# Reading the interface between an antibody Fv and Cas2

The binder covers a mostly helical surface, rich in lysine and arginine, on the CRISPR-associated endoribonuclease Cas2 from Termititenax. All structures and binding outcomes here are computed, not measured.

Target sequence: MGWFLVCFDLPTNNKKERRNAYRFRRHLLKQGYSMVQQSIYSRSYYNAERAEQFIKDIKVSAPTDGNIQMLTLTEQQWQQIVHIGNSGYQNSKYKQEPAQPTTKQIAFW

Starting Fv: VH: EVQLVESGGGLVQPGGSLRLSCEASEITLSNYYINWVRQAPGKGLEWVSIITNGGTIYYADSVKGRFTISRDNSKNTMYLQMNSLRAEDTAVYYCARAVVYSEIDFWGQGTLVTVSS VL: QSVLTQPPSVSAAPGQKVTISCSGSSSNIEEGFVSWYQQLPGTAPKLLIYDDSDRPSGIPDRFSGSKSGTSATLGITGLQTGDEADYYCGTAGDDGISDVFGGGTKLTVL

Numbering runs sequentially along each chain, with no antibody scheme applied. At the start, the light chain faces target K15 through K30, while the heavy chain lies mainly over target R23 through G32. Each round mutates the current lead.

## 1. Heavy G54T

Once heavy G54T is introduced, the Fv becomes a tighter binder in the prediction. The CDR-H2 glycine only grazes target Q31 and R50. Threonine hydrogen-bonds to Q31, packs against Q31, F54 and D57, and makes a backbone hydrogen bond to R50, so it seems to fill unused space.

Nearby, heavy T52 and N53 gain hydrogen bonds to target Q31 and D57 respectively, while light D54 loses its salt bridge to target K15. The mutation is carried forward.

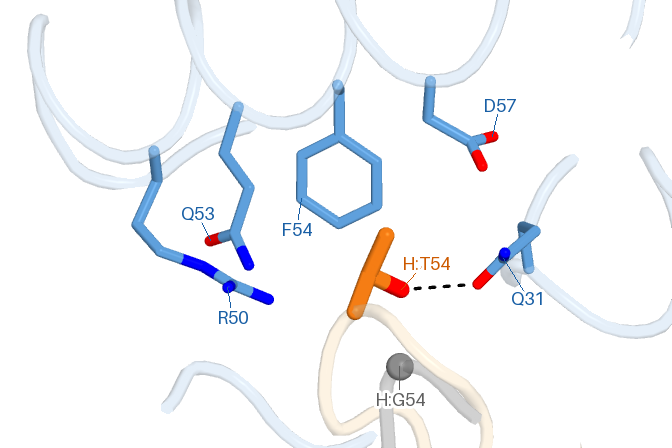
Heavy G54T beside target Q31, R50, F54 and D57, with the old side chain in gray, the new one in orange and target residues in blue. Only one of the repeated predictions is pictured each time, with dashes for its possible hydrogen bonds; the discussion ignores those that don't recur across predictions.

## 2. Heavy Y58S

Between the current lead and the heavy Y58S variant, the better predicted binder is the variant. The CDR-H2 tyrosine hydrogen-bonds to the backbone of target L29 and G32 and rests against K30 and Q105. Serine makes no lasting contact, but heavy T56 gains a hydrogen bond to target Q31. Perhaps removing the ring lets the loop settle more comfortably. Heavy S58 stays.

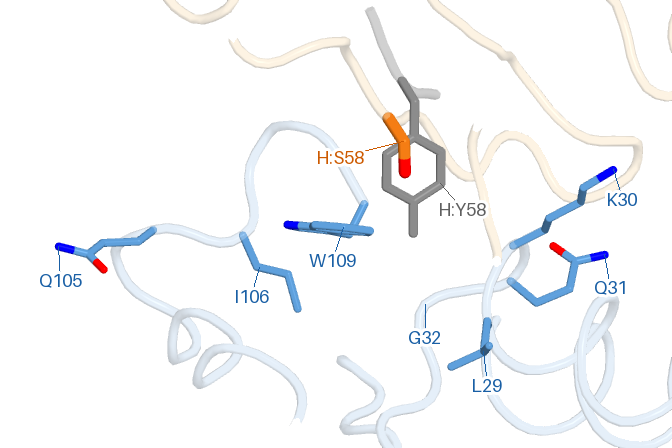
Heavy Y58S with target L29, K30, G32 and Q105.

## 3. Heavy V100P

With heavy V100P applied, predicted binding goes up. Both residues merely brush target H27 from CDR-H3, and heavy I50 loses its packing on target K30, so the contacts don't explain the gain. Proline may hold the loop in a useful shape. It joins the lead.

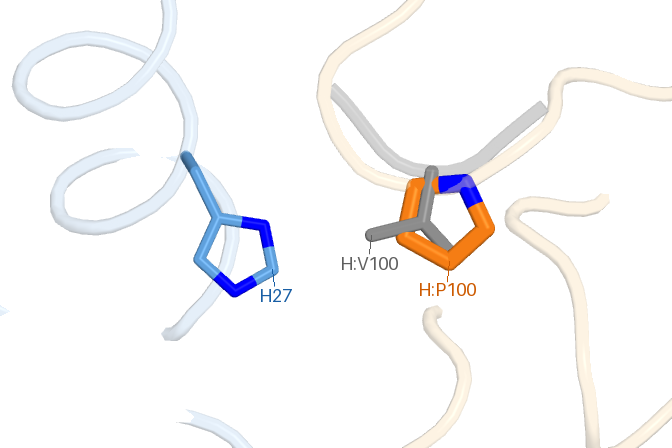
Heavy V100P next to target H27.

## 4. Light A92P

The predicted effect of light A92P is that binding gets much weaker. The CDR-L3 alanine sits against target R26, whereas proline has no stable contact and the Fv shifts on the target. Light D51 and S53 lose their hydrogen bonds to target K15, and heavy Y101 leaves target A62. Proline restricts the backbone and lacks an amide hydrogen, which may distort the loop around R26. The lead keeps alanine.

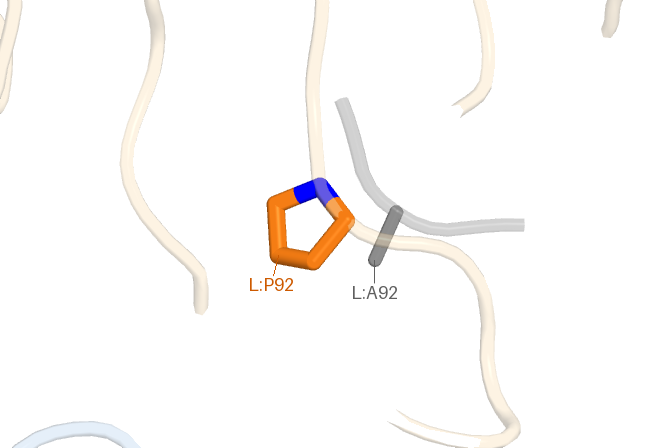
Light A92P in close-up, with no target residue near enough to be drawn.

## 5. Light I97V

Given light I97V, the Fv is expected to bind no differently. Either side chain packs from CDR-L3 against target L29 and K30, so the shorter one appears to offer enough nonpolar surface. Heavy I50 regains target K30, while heavy Y101 loses its packing on target F24 and A62. Isoleucine is retained.

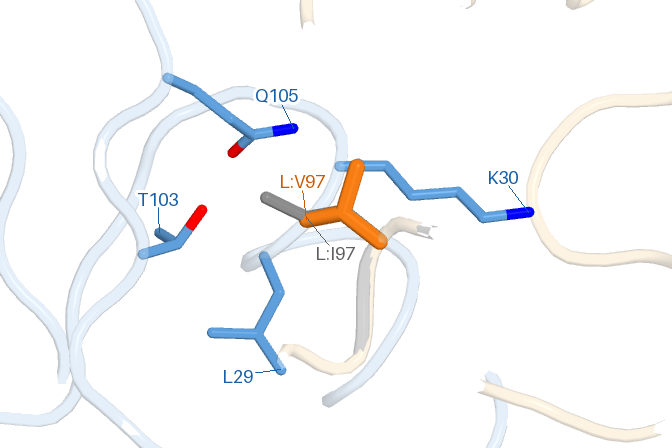
Light I97V with target L29 and K30.

## 6. Heavy Y101S

Once heavy Y101S is in place, the Fv is predicted to bind more tightly. The CDR-H3 tyrosine packs against target R23, F24, H27, S61 and A62, hydrogen-bonds to S61 and makes a backbone hydrogen bond to R23. Serine only skims R23, H27 and S61.

No new contact accounts for the gain. The ring may be an awkward fit despite everything it touches. The serine is carried forward.

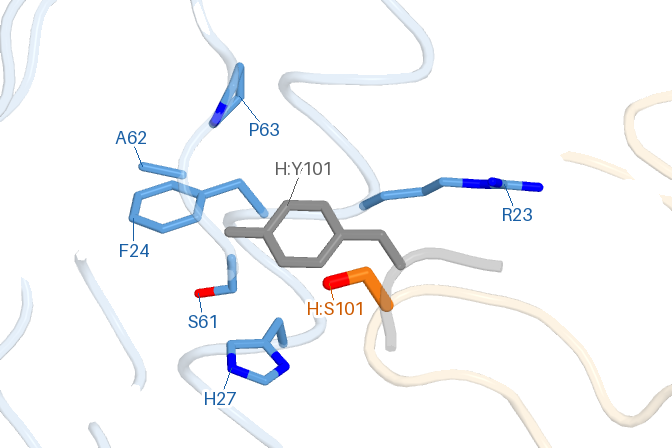
Heavy Y101S among target R23, F24, H27, S61 and A62.

## 7. Light S53D

Of the current lead and the light S53D variant, neither is clearly the better predicted binder. In CDR-L2, a hydrogen bond to target K15 becomes a salt bridge. Aspartate suits lysine, but the cost of shedding water and the neighbouring light chain aspartates may offset the attraction. The lead keeps serine.

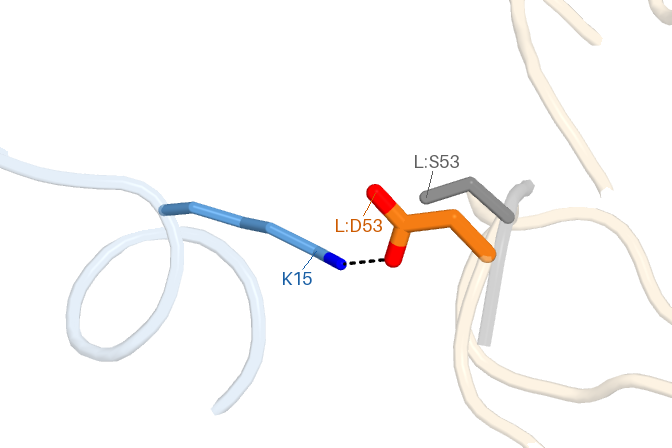
Light S53D facing target K15.

## 8. Heavy T54G

If heavy T54G is applied, modelled binding goes down. Going back to glycine preserves the backbone hydrogen bond to target R50, but gives up the hydrogen bond to Q31 and the packing on Q31, F54 and D57. This suggests that the side chain itself still matters after the other mutations. Threonine stays.

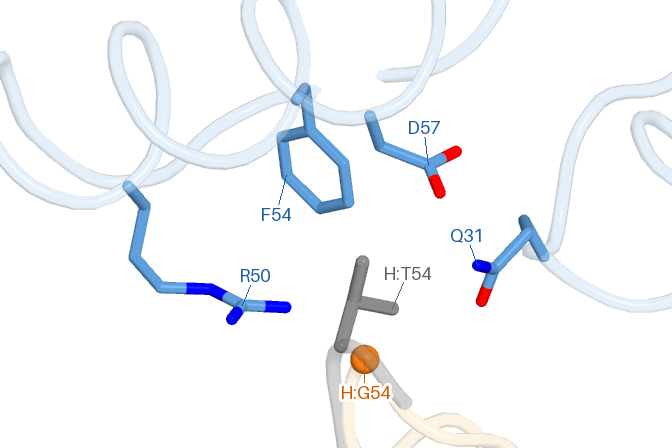
Heavy T54G with target Q31, R50, F54 and D57.

## 9. Light E31D

Light E31D is predicted to make binding neither stronger nor weaker. The CDR-L1 glutamate has only glancing contact with target Y22, K95 and Q96, and aspartate just grazes Y22. The charge is preserved and there seems to be little to lose by shortening the side chain. The lead is unchanged.

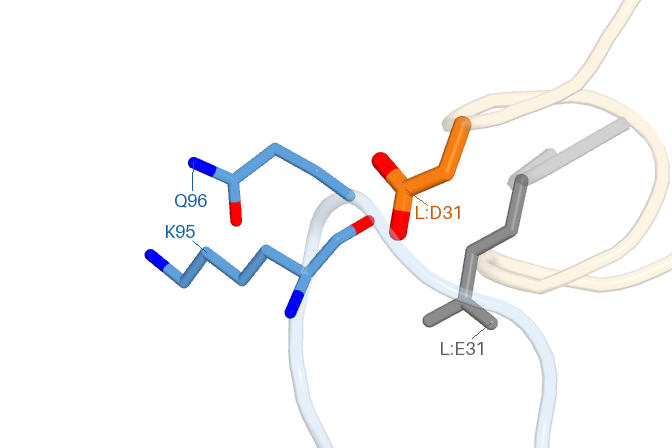
Light E31D near target K95 and Q96.

## 10. Heavy T54L

If the Fv is given heavy T54L, it is expected to bind about as well as before. Leucine cannot make threonine's hydrogen bond to target Q31, but it keeps the backbone bond to R50, still packs on Q31, F54 and D57, and also reaches Q53. Taken with the glycine results, this suggests that filling the space matters more than having a hydroxyl. The lead keeps threonine.

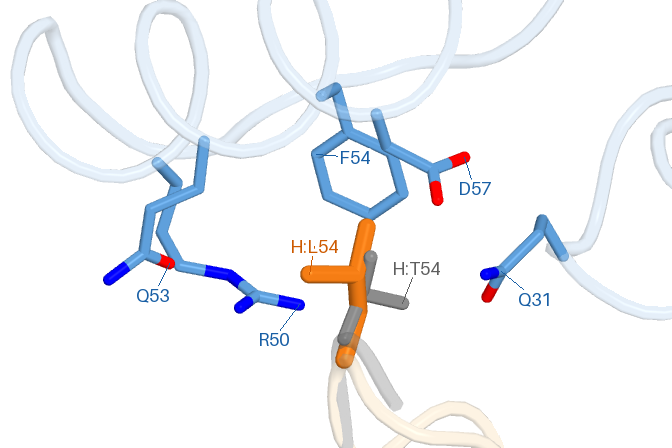
Heavy T54L beside target Q31, R50, Q53, F54 and D57.

## 11. Light D52T

With light D52T introduced, the Fv is expected to be neither a tighter nor a weaker binder. The CDR-L2 aspartate sits at the fringe of target K15, and threonine makes no consistent contact. A negative charge this loosely engaged apparently adds little. The mutation is not kept.

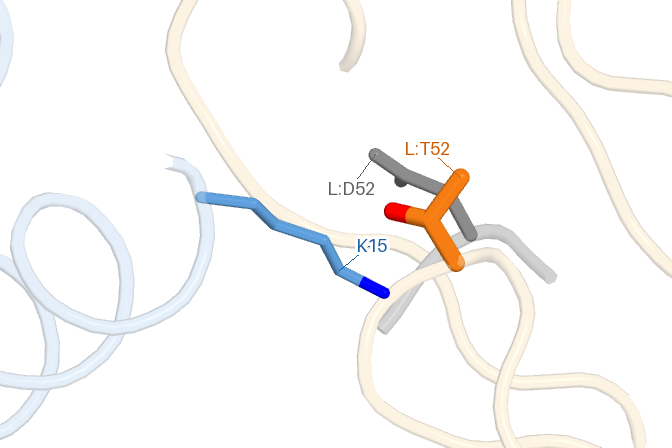
Light D52T and target K15.

## 12. Light F33Y

Between the current lead and the light F33Y variant, the prediction favors neither. The CDR-L1 phenylalanine lies against target K15, R18, R19 and Y22. Tyrosine keeps the packing on R19 and Y22 and adds a hydrogen bond to the R19 backbone, but loses K15 and R18. Light D51 also loses its backbone hydrogen bond to target K15. The gains and losses plausibly cancel, and phenylalanine remains.

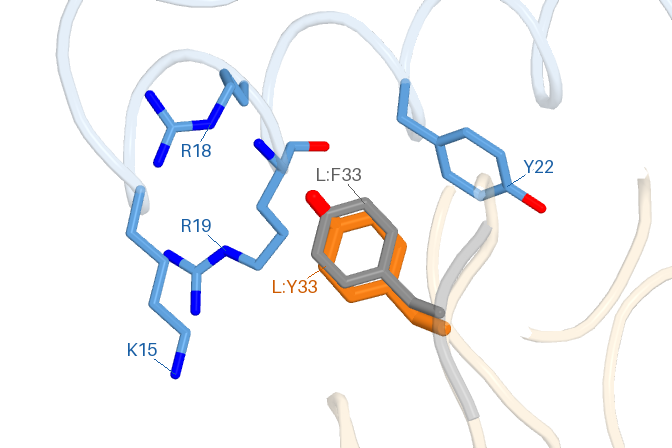
Light F33Y with target K15, R18, R19 and Y22.

## 13. Heavy T56Y

Apply heavy T56Y and predicted binding drops. The CDR-H2 threonine packs on target Q31 and hydrogen-bonds to R43. Tyrosine spreads over K30, Q31 and G32 but loses the R43 bond. Either that loss or the extra bulk could be responsible. The lead keeps threonine.

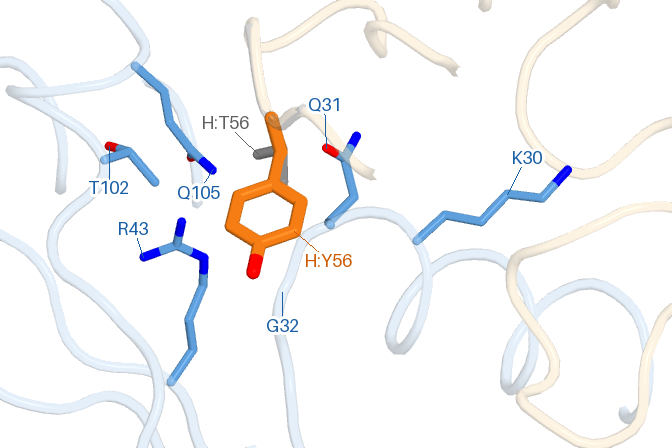
Heavy T56Y near target K30, Q31, G32 and R43.

## 14. Light D54S

The computed effect of light D54S is no real change in binding. By now this CDR-L2 aspartate only brushes target R19, and serine makes no lasting contact. Light D51 and S53 lose their hydrogen bonds to target K15, while light D52 gains a salt bridge to it. The lysine seems able to trade partners at little cost. Aspartate stays.

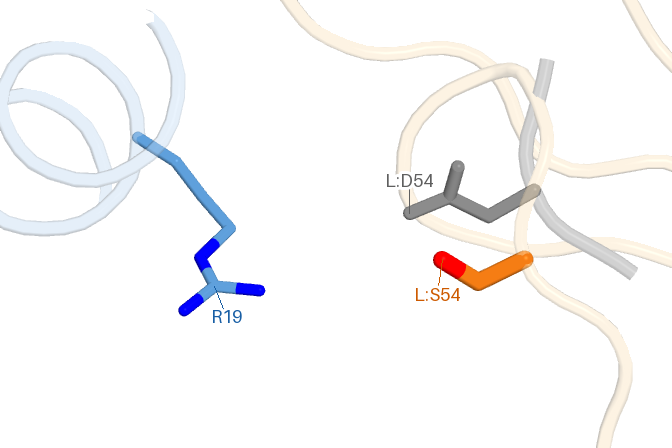
Light D54S near target R19.

## 15. Light D99G

Given light D99G, the Fv is predicted to bind far worse. The CDR-L3 aspartate forms a salt bridge with target R26. With glycine, the prediction settles on no reliable binding arrangement, so there are no new contacts to interpret. The salt bridge is probably an anchor, though glycine could also loosen the loop. The lead keeps aspartate.

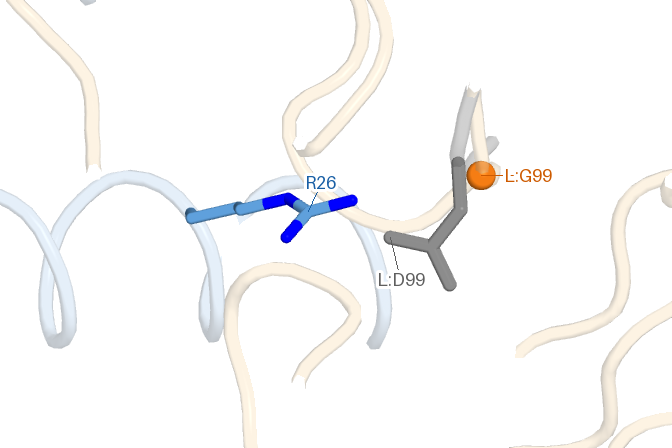
Light D99G with target R26, the variant overlaid on the earlier design's pose.

## 16. Light G93V

Once light G93V is introduced, the Fv becomes a weaker predicted binder. The CDR-L3 glycine is only just in touch with target R26, and valine has no stable contact. Light S98 loses its backbone hydrogen bond to R26, although light D99 gains a salt bridge to target K30. A branched side chain may disturb a loop shape that glycine allows. Glycine is retained.

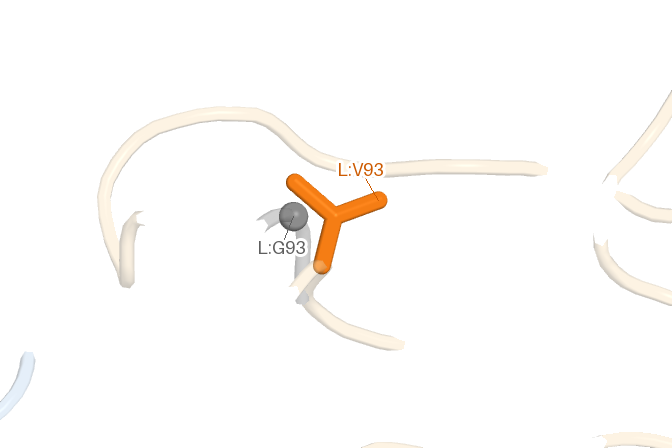
Light G93V in close-up, with no target residue within drawing range.

## The best design

The best design is the lead from round 6, carrying heavy G54T, Y58S, V100P and Y101S with the original light chain. It is predicted to bind far better than the start, and its interface is modelled with confidence.

Final Fv: VH: EVQLVESGGGLVQPGGSLRLSCEASEITLSNYYINWVRQAPGKGLEWVSIITNTGTISYADSVKGRFTISRDNSKNTMYLQMNSLRAEDTAVYYCARAVPSSEIDFWGQGTLVTVSS VL: QSVLTQPPSVSAAPGQKVTISCSGSSSNIEEGFVSWYQQLPGTAPKLLIYDDSDRPSGIPDRFSGSKSGTSATLGITGLQTGDEADYYCGTAGDDGISDVFGGGTKLTVL

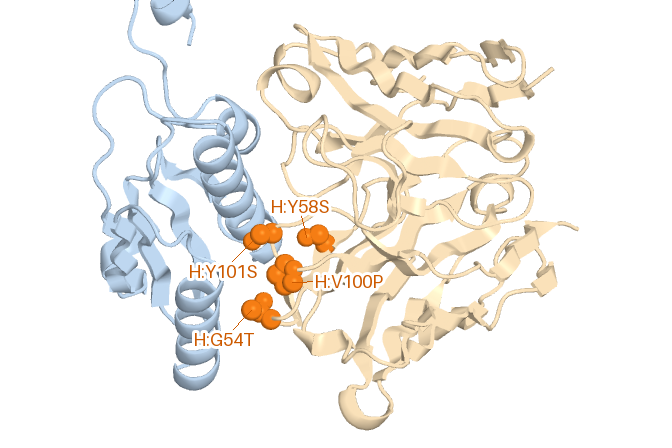
The final complex, with the target in pale blue, the binder in pale orange and the side chains that differ from the start as orange spheres.

## What this target wants

The predictions favor an intact CDR-L3 around target R26: an acidic side chain at light 99, alanine at light 92 and glycine at light 93, with the backbones of light G96 and S98 hydrogen-bonding to the arginine. Light 97 can be isoleucine or valine against target L29 and K30.

Around target Q31, they favor a space-filling threonine or leucine at heavy 54 and a small polar residue at heavy 56 that reaches target R43. Serine beats tyrosine at heavy 58 and 101, and proline beats valine at heavy 100.

Either aromatic tried at light 33 suits target R19 and Y22. Light D51 forms salt bridges with target R19 and R23, and heavy E103 with R23, though neither is mutated here. Adding or removing a negative charge at light 52 to 54 makes little predicted difference.

The predictions argue against glycine at heavy 54 or light 99, proline at light 92, valine at light 93, and tyrosine at heavy 56, 58 or 101, however much of the target the ring touches.